# Tuning a nanobody against arsenate reductase

The target is arsenate reductase: MENKKTIYFLCTGNSCRSQMAEAWGKQYLGDKWNVYSAGIEAHGVNPNAIKAMNEVNIDITNQTSDIIDANILNRADLVVTLCSHADAVCPSTPPHVNRVHWGFDDPAGKEWPEFQRVRDEIGERIKRFSETGE

The starting nanobody, numbered sequentially along its chain: QVQLQESGGGSVQPGGSLTLSCAASGYEFEIIAMGWFRQAPGKENEGVAAIHFIIKMITYADSVKGRFTISRDNAKDTVYLRMNSLKPEDTAIYYCASLARRRGSHEYTMYWGQGTQVTVSS

The predicted pose of the binder on its target:
Amino acid sequence: MENKKTIYFLCTGNSCRSQMAEAWGKQYLGDKWNVYSAGIEAHGVNPNAIKAMNEVNIDITNQTSDIIDANILNRADLVVTLCSHADAVCPSTPPHVNRVHWGFDDPAGKEWPEFQRVRDEIGERIKRFSETGE
Amino acid sequence: QVQLQESGGGSVQPGGSLTLSCAASGYEFEIIAMGWFRQAPGKENEGVAAIHFIIKMITYADSVKGRFTISRDNAKDTVYLRMNSLKPEDTAIYYCASLARRRGSHEYTMYWGQGTQVTVSS
Repeated sequence: MENKKTIYFLCTGNSCRSQMAEAWGKQYLGDKWNVYSAGIEAHGVNPNAIKAMNEVNIDITNQTSDIIDANILNRADLVVTLCSHADAVCPSTPPHVNRVHWGFDDPAGKEWPEFQRVRDEIGERIKRFSETGE
Repeated sequence: QVQLQESGGGSVQPGGSLTLSCAASGYEFEIIAMGWFRQAPGKENEGVAAIHFIIKMITYADSVKGRFTISRDNAKDTVYLRMNSLKPEDTAIYYCASLARRRGSHEYTMYWGQGTQVTVSS
């Protein structure tokens, strides 16, 4: 049996950036990583995040918006905060859990090109991680 | 906007105790988490303790675990940091912080108190 590593993408509301990161993560990391996302609140998946990912042929209609699950957080190999607020208040993790911050602009409430730009930036960052480990 | 009122700072000898309090006020806001950060001279701001209202988790910096306790008054948006067994390295300005959003909005803002000095020295 294979034991995949676990990556946990965290944002404040788990509606946009972390949903896009989960989707890109499943595409680029899914062979070696179990990919989850969560927020400090759960506000439902932003319809513009769904639309933005659909433009790049990734269907996220089955993804859910969830609050942080302590079991996943404590078993993760890597916790990635995607916004400064989530990074500032990220819950404590055991010593074996690595934590990094990959900050992206909040596209919520902004014009459509901001959703597309943030989508693509997140995708490129995760692709780079899949190729380099960093 | 959310307003934060801190109290309880001061000077103590090593081994002493202090309790900080922070009361949040404002209307039409949801407070998601509250806690304290501290900044010692020449050092970066660091998180000390936080209590999360929605995910219902409490977090502490490793350097204060077992000595500091954060708690919340459920009837008010007020949090307390009880600091026991204080050490000279705990000397810093302590800032209350609150993560909040307007009701009906998903736009979050971090609000900060003005800071209260804690000094631990002989």

Every structure and outcome here comes from a computer prediction, and none has been measured in the lab.

## CDR2 and the target's V89

According to the prediction, the A50F variant binds the target better than the starting design. The binder's A50, in CDR2, has no consistent contact with the target, whereas the phenylalanine ring reaches the target's V89. A hydrogen bond from the binder's T59 to the backbone of the target's S92 is lost, but covering a nonpolar side chain probably outweighs that cost. A50F joins the parent sequence, the best design so far, on which each new variant is built.

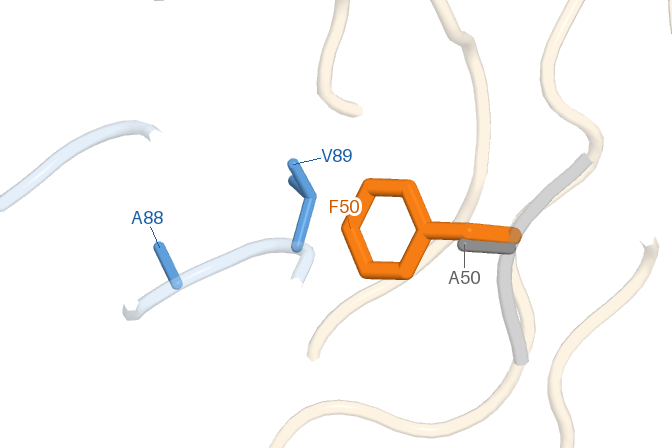
A50F beside the target's A88 and V89, with the old side chain in gray, the new one in orange and target residues in blue. Dashes in these pictures mark polar contacts in a single prediction; the text counts only contacts that most of the models share.

## The binding loops around the target's I40, E41 and H43

The Y108K variant is likely to bind the target far less avidly than the parent sequence. In CDR3, the binder's Y108 rests against the target's T12 and E41 and hydrogen-bonds to E41 and H43. With lysine there, the model cannot place the binder reliably. A positive charge might seem a good partner for E41, but a flexible chain apparently cannot replace a rigid ring tipped with a hydroxyl.

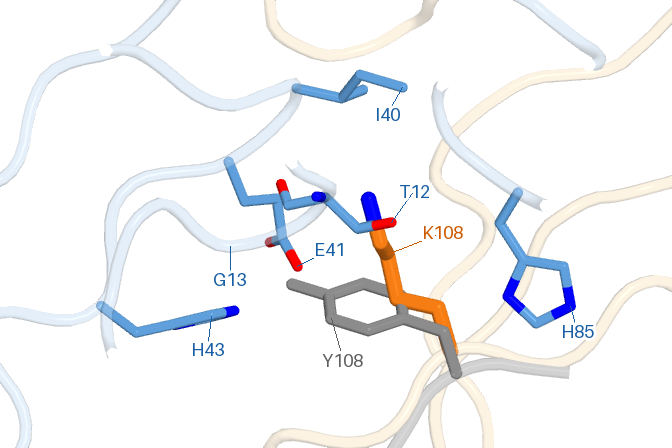
Y108K laid onto the parent's pose, near the target's T12, E41 and H43.

Our model estimates that I55T, M57R and T109D together greatly diminish binding. In the parent, CDR2's I55 nestles against the target's I40, I67 and I68, and its neighbor M57 covers the target's I68, A70 and P91. CDR3's T109 only grazes the target's H85. The variant has no dependable binding position. Putting polar and charged groups on a greasy patch is a plausible cause, though the mutations cannot be judged separately here.

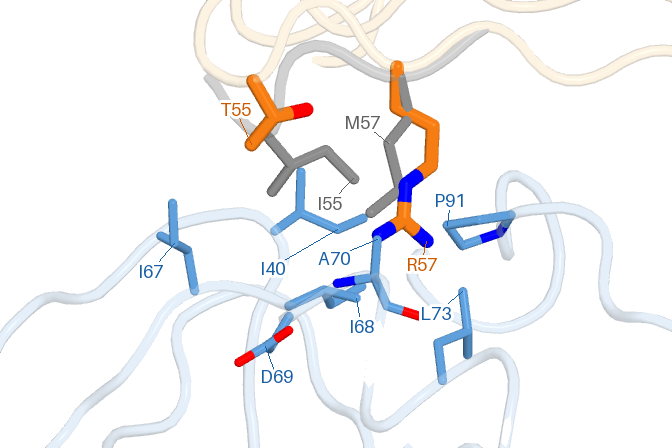
M57R and I55T overlaid on the parent's pose, by the target's I40, I67, I68, A70 and P91.

With the parent sequence as the baseline, combining I32A, I54N and R101H sharply lowers predicted affinity. All three original side chains touch the target's E41. CDR1's I32 also contacts the target's I40, CDR2's I54 lies against the glutamate, and CDR3's R101 forms a salt bridge with it while hydrogen-bonding to the target's H43. The variant's placement is uncertain, perhaps because so much support around E41 changes at once.

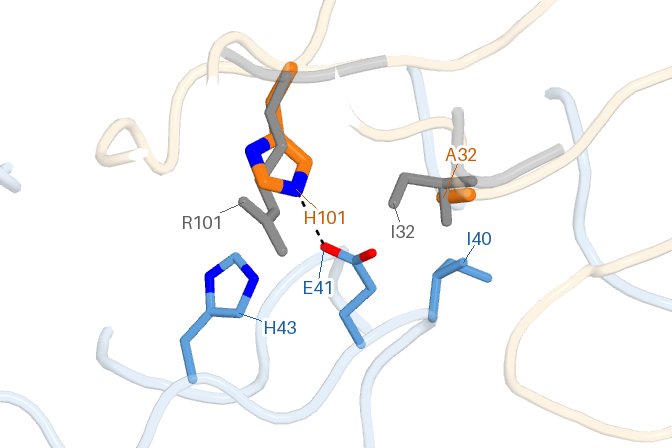
R101H and I32A with the target's I40, E41 and H43.

Following F50M, L99T and R101T, the complex shows severely impaired binding in the model. These mutations replace the ring on the target's V89, the CDR3 leucine on its H85 and the arginine paired with its E41. No convincing arrangement emerges, and any of the substitutions could be responsible.

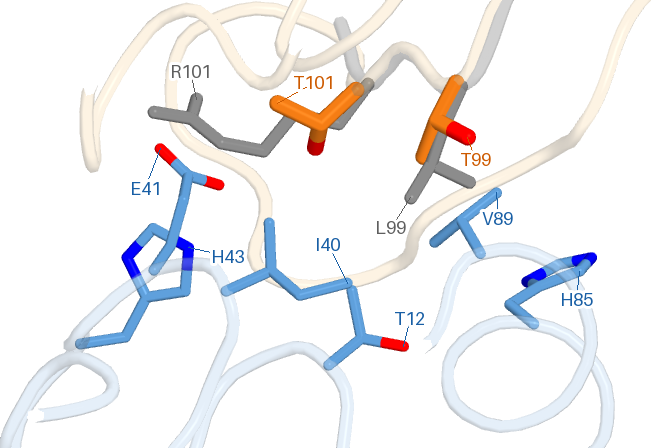
L99T and R101T placed on the parent's pose, near the target's E41, H43, H85 and V89.

E30L, I32V and I58T on the binder move predicted binding up from the parent sequence. In CDR1, L30 brushes the target's E41, where E30 had no stable contact, and V32 keeps the isoleucine's contacts with the target's I40 and E41. In CDR2, position 58 goes from no lasting contact to a backbone-to-backbone hydrogen bond with the target's S92. Meanwhile, the binder's Y108 stops packing against E41.

Removing a negative charge near the target's glutamate may help, as may the new backbone pairing, but no single mutation can take the credit. All three are carried forward.

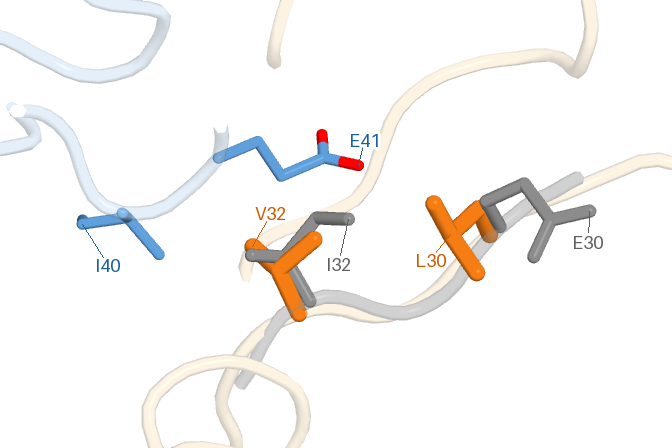
I32V and E30L next to the target's I40 and E41.

## CDR3 and the target's H85

According to the prediction, the L99G variant binds far worse than the parent sequence. The binder's L99 normally leans on the target's H85. Glycine leaves no side chain to do that and makes the backbone more flexible, either of which could explain why the model finds no settled complex.

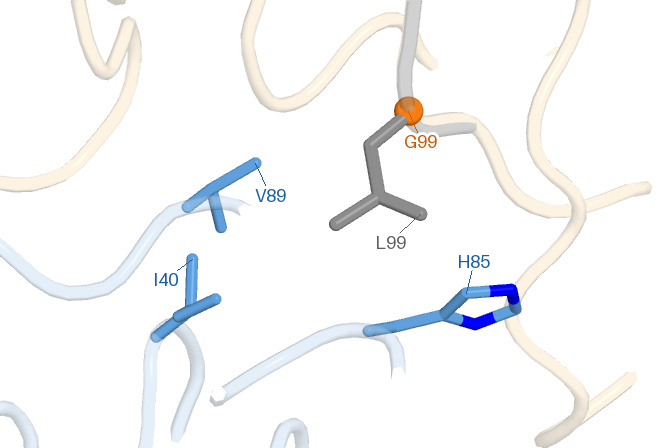
L99G superimposed on the parent's pose, with the target's I40, H85 and V89.

The L99N variant is likely to bind much less avidly than the parent sequence. Asparagine is close to leucine in size and branching, yet the binder again lacks a trustworthy placement. This suggests that the contact with the target's H85 depends on nonpolar surface, which an amide supplies poorly.

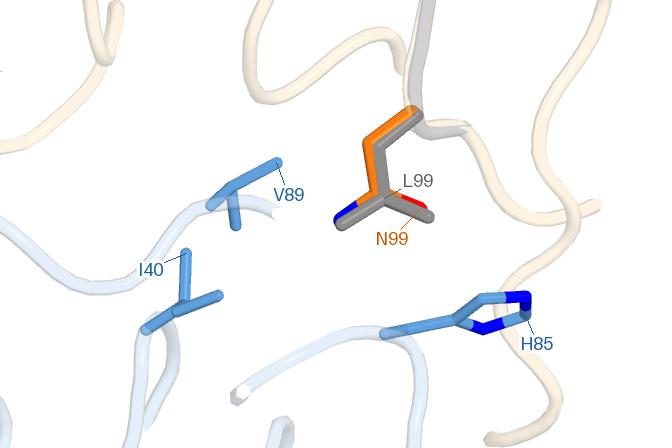
L99N laid onto the parent's pose, facing the target's I40, H85 and V89.

Our model estimates that L99M strongly diminishes binding. Methionine keeps the contact with the target's H85 and extends to its V89, and the binder's Y108 now packs against H85 too. These contacts do not explain the drop. Taken together, the substitutions suggest that position 99 needs leucine's particular shape as well as its nonpolar character.

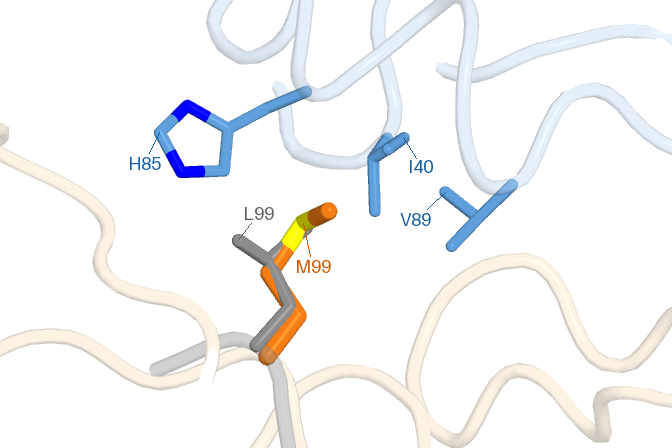
L99M among the target's I40, H85 and V89.

## CDR2 along the target's V89 to S92

Against the parent sequence, H52Y lowers predicted affinity by a wide margin. The binder's H52 sits against the target's I40 and V89 and hydrogen-bonds to the V89 backbone. Tyrosine retains all of this, adding contact with the target's P91 and a hydrogen bond to its C90 backbone. Nearby, the binder's T59 trades its bond to the V89 backbone for packing and hydrogen bonding with the target's S92. The contacts offer no clear reason for the loss, although the larger ring may strain the fit.

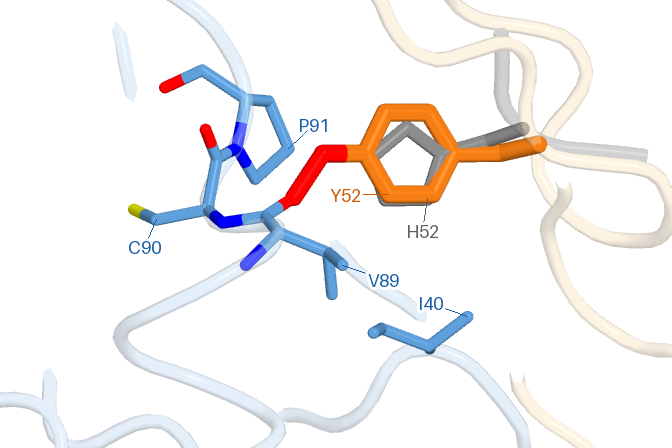
H52Y beside the target's I40, V89, C90 and P91.

Following T59M, the modelled complex shows improved binding. The binder's T59 touches the target's C90 and hydrogen-bonds to the backbone of V89 and C90. Methionine gives up those bonds and lies across C90 and P91, while the binder's Y108 gains a hydrogen bond from its backbone to the target's H85. A longer nonpolar side chain may suit this loop better, since hydrogen bonds at an interface have to compete with bonds to water. T59M enters the parent sequence.

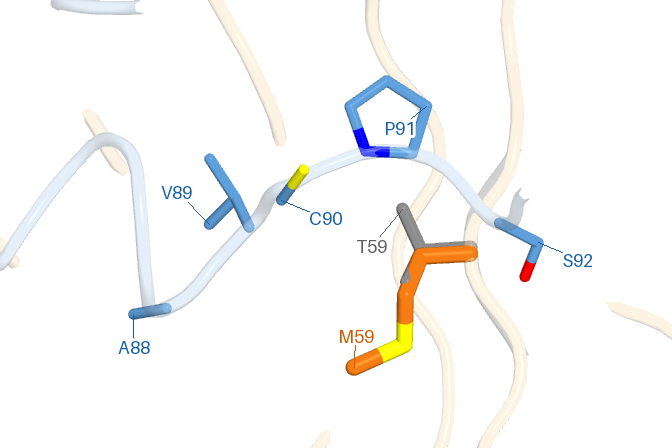
T59M along the target's stretch from A88 to S92.

## CDR2 and CDR3 across the target's isoleucines and histidines

H52F, I54L and H106R on the binder send predicted binding far below that of the parent sequence. Phenylalanine cannot make the hydrogen bond that H52 offers to the target's V89 backbone. Of the other original residues, I54 only skims the target's I40 and E41, and CDR3's H106 rests on its H43. The variant's position is too uncertain to show which change matters most.

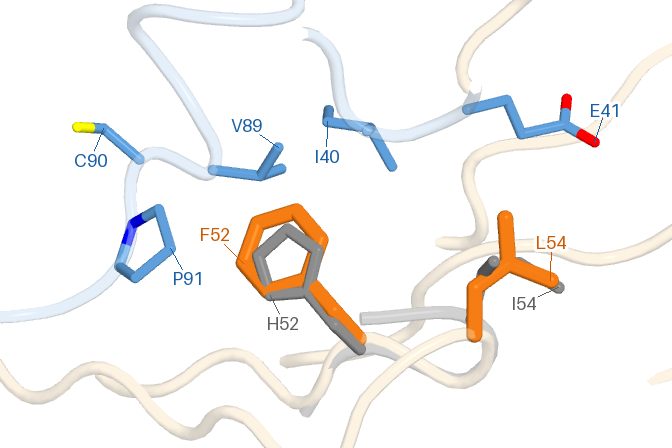
H52F and I54L overlaid on the parent's pose, near the target's I40, E41 and V89.

According to the prediction, the variant with L99I, R101K and Y108R binds much worse than the parent sequence, and it has no reliable docking position. The first two swaps look conservative, but isoleucine moves the branch point beside the target's H85, and lysine offers its E41 a smaller charged group with less reach. Y108R removes the ring on the target's T12 and the hydroxyl near its E41 and H43. Their separate costs are unknown.

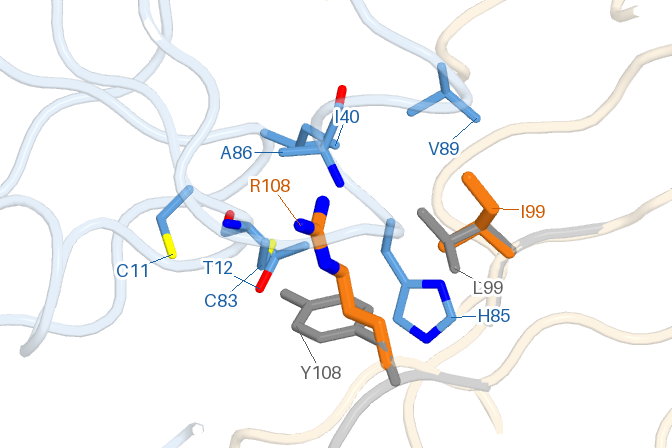
Y108R and L99I placed on the parent's pose, with the target's T12, I40, H85 and V89.

The variant carrying I55V, R101L and Y108D is likely to bind far less avidly than the parent sequence. It shortens the side chain on the target's I40, I67 and I68, removes the salt bridge to its E41 and puts an acid where tyrosine bonded to that glutamate. The model settles on no clear complex. Charge repulsion may contribute, but it is not tested alone.

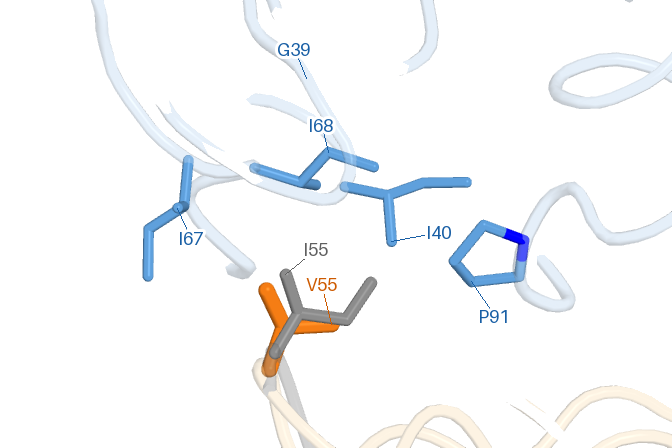
I55V superimposed on the parent's pose, among the target's I40, I67 and I68.

Our model estimates that I55T alone greatly weakens binding, leaving the binder's placement unresolved. Threonine branches like isoleucine, but it is shorter and brings a hydroxyl to the target's I40, I67 and I68, whose side chains cannot hydrogen-bond. This cluster appears to need a full-sized hydrophobic partner. I55T could therefore account for the earlier result with M57R and T109D, whose own effects remain open.

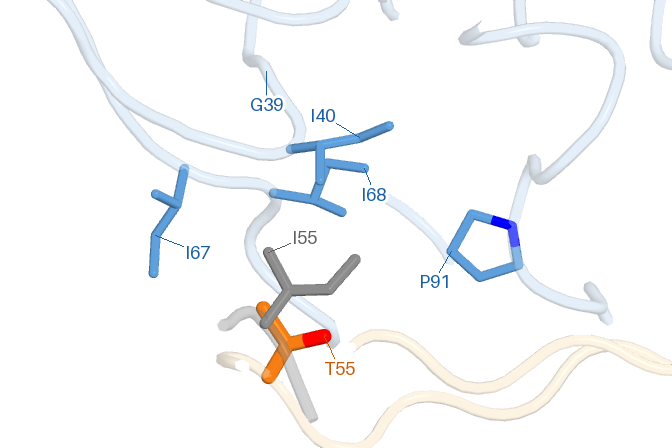
I55T laid onto the parent's pose, against the target's I40, I67 and I68.

## Around the target's helix at H85 to V89

Relative to the parent sequence, T109V keeps predicted affinity at about baseline. Threonine and valine are similar in shape, and each makes only glancing contact with the target's H85, so the hydroxyl seems to matter little here. The parent keeps T109.

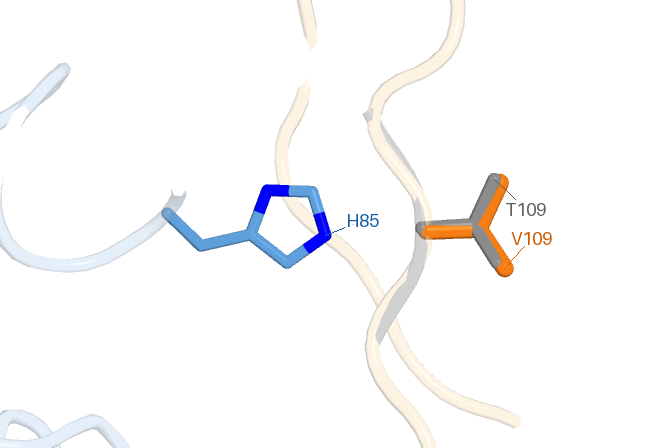
T109V next to the target's H85.

Following F50Y, the complex shows heavily impaired binding in the prediction. The binder's F50 presses on the target's V89, but tyrosine finds no persistent contact and the binder shifts. Its H52 loses contact with the target's I40, its M59 with the target's C90 and its H106 with the target's H43. The added hydroxyl probably lacks room or a polar partner in the original arrangement.

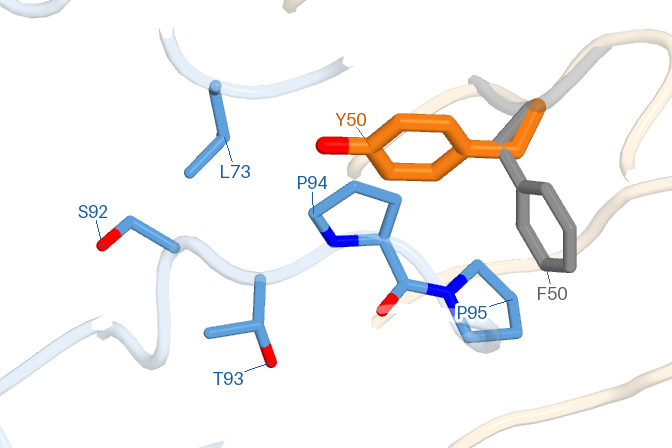
F50Y with the parent binder laid onto the new pose, near the target's L73, S92, T93, P94 and P95.

R101K, Y108T and M110L on the binder bring predicted binding steeply down from the parent sequence, with no credible bound arrangement. CDR3's M110 only lightly touches the target's H85, A88 and V89, whereas the binder's R101 and Y108 both engage the target's E41 and H43. Disturbing that polar network is the likelier cause, though M110L cannot be cleared.

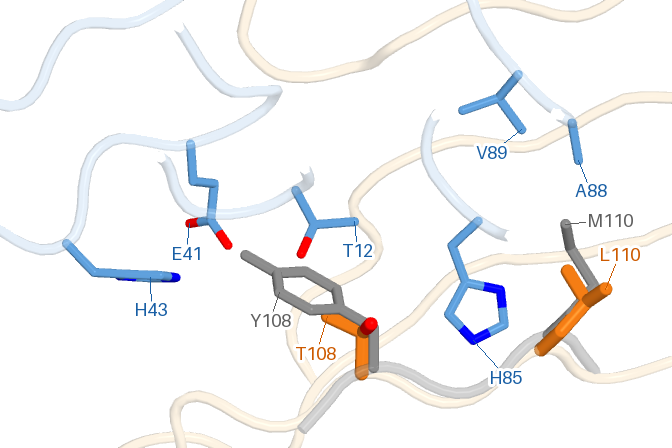
Y108T and M110L overlaid on the parent's pose, with the target's T12, E41, H43, H85, A88 and V89.

## The whole interface

The best design carries E30L, I32V, A50F, I58T and T59M. It is predicted to bind far better than the starting nanobody, and its interface is modelled with confidence.

Its sequence is: QVQLQESGGGSVQPGGSLTLSCAASGYEFLIVAMGWFRQAPGKENEGVAFIHFIIKMTMYADSVKGRFTISRDNAKDTVYLRMNSLKPEDTAIYYCASLARRRGSHEYTMYWGQGTQVTVSS

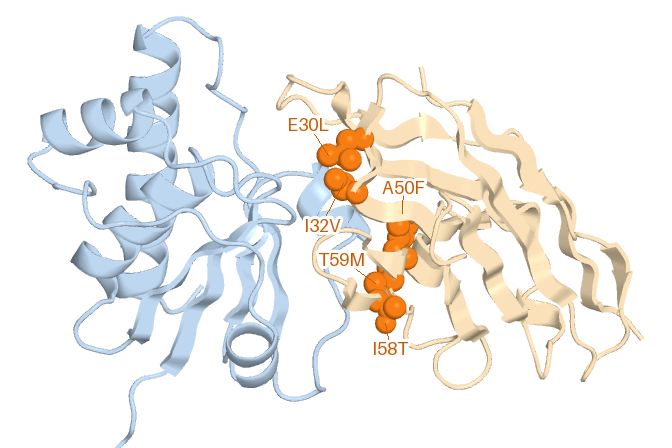
The final complex, with the target in pale blue, the binder in pale orange and the side chains that differ from the start as orange spheres.

The predictions favor a largely hydrophobic CDR2. That means phenylalanine at binder position 50 on the target's V89, isoleucine at 55 on its I40, I67 and I68, and methionines at 57 and 59 around its P91. Histidine at 52 adds a hydrogen bond to the target's V89 backbone, while the binder's backbone at 58 and 60 bonds to the target's S92. In CDR1, nonpolar residues at 30 and 32 suit the area by the target's E41, though they were introduced only together with I58T.

In CDR3, the predictions favor leucine at 99 against the target's H85 and tyrosine at 108 spanning its T12, E41 and H43. The binder's R101 pairs with E41 and its H106 rests on H43. Both look worth keeping, although neither was mutated alone.

The changes to avoid are hydroxyls at binder positions 50 and 55, a bulky tyrosine at 52, loss of the ring at 108 and even similar-looking replacements for L99. Extra contacts are no guarantee either, since L99M and H52Y both add them and are predicted to bind far worse.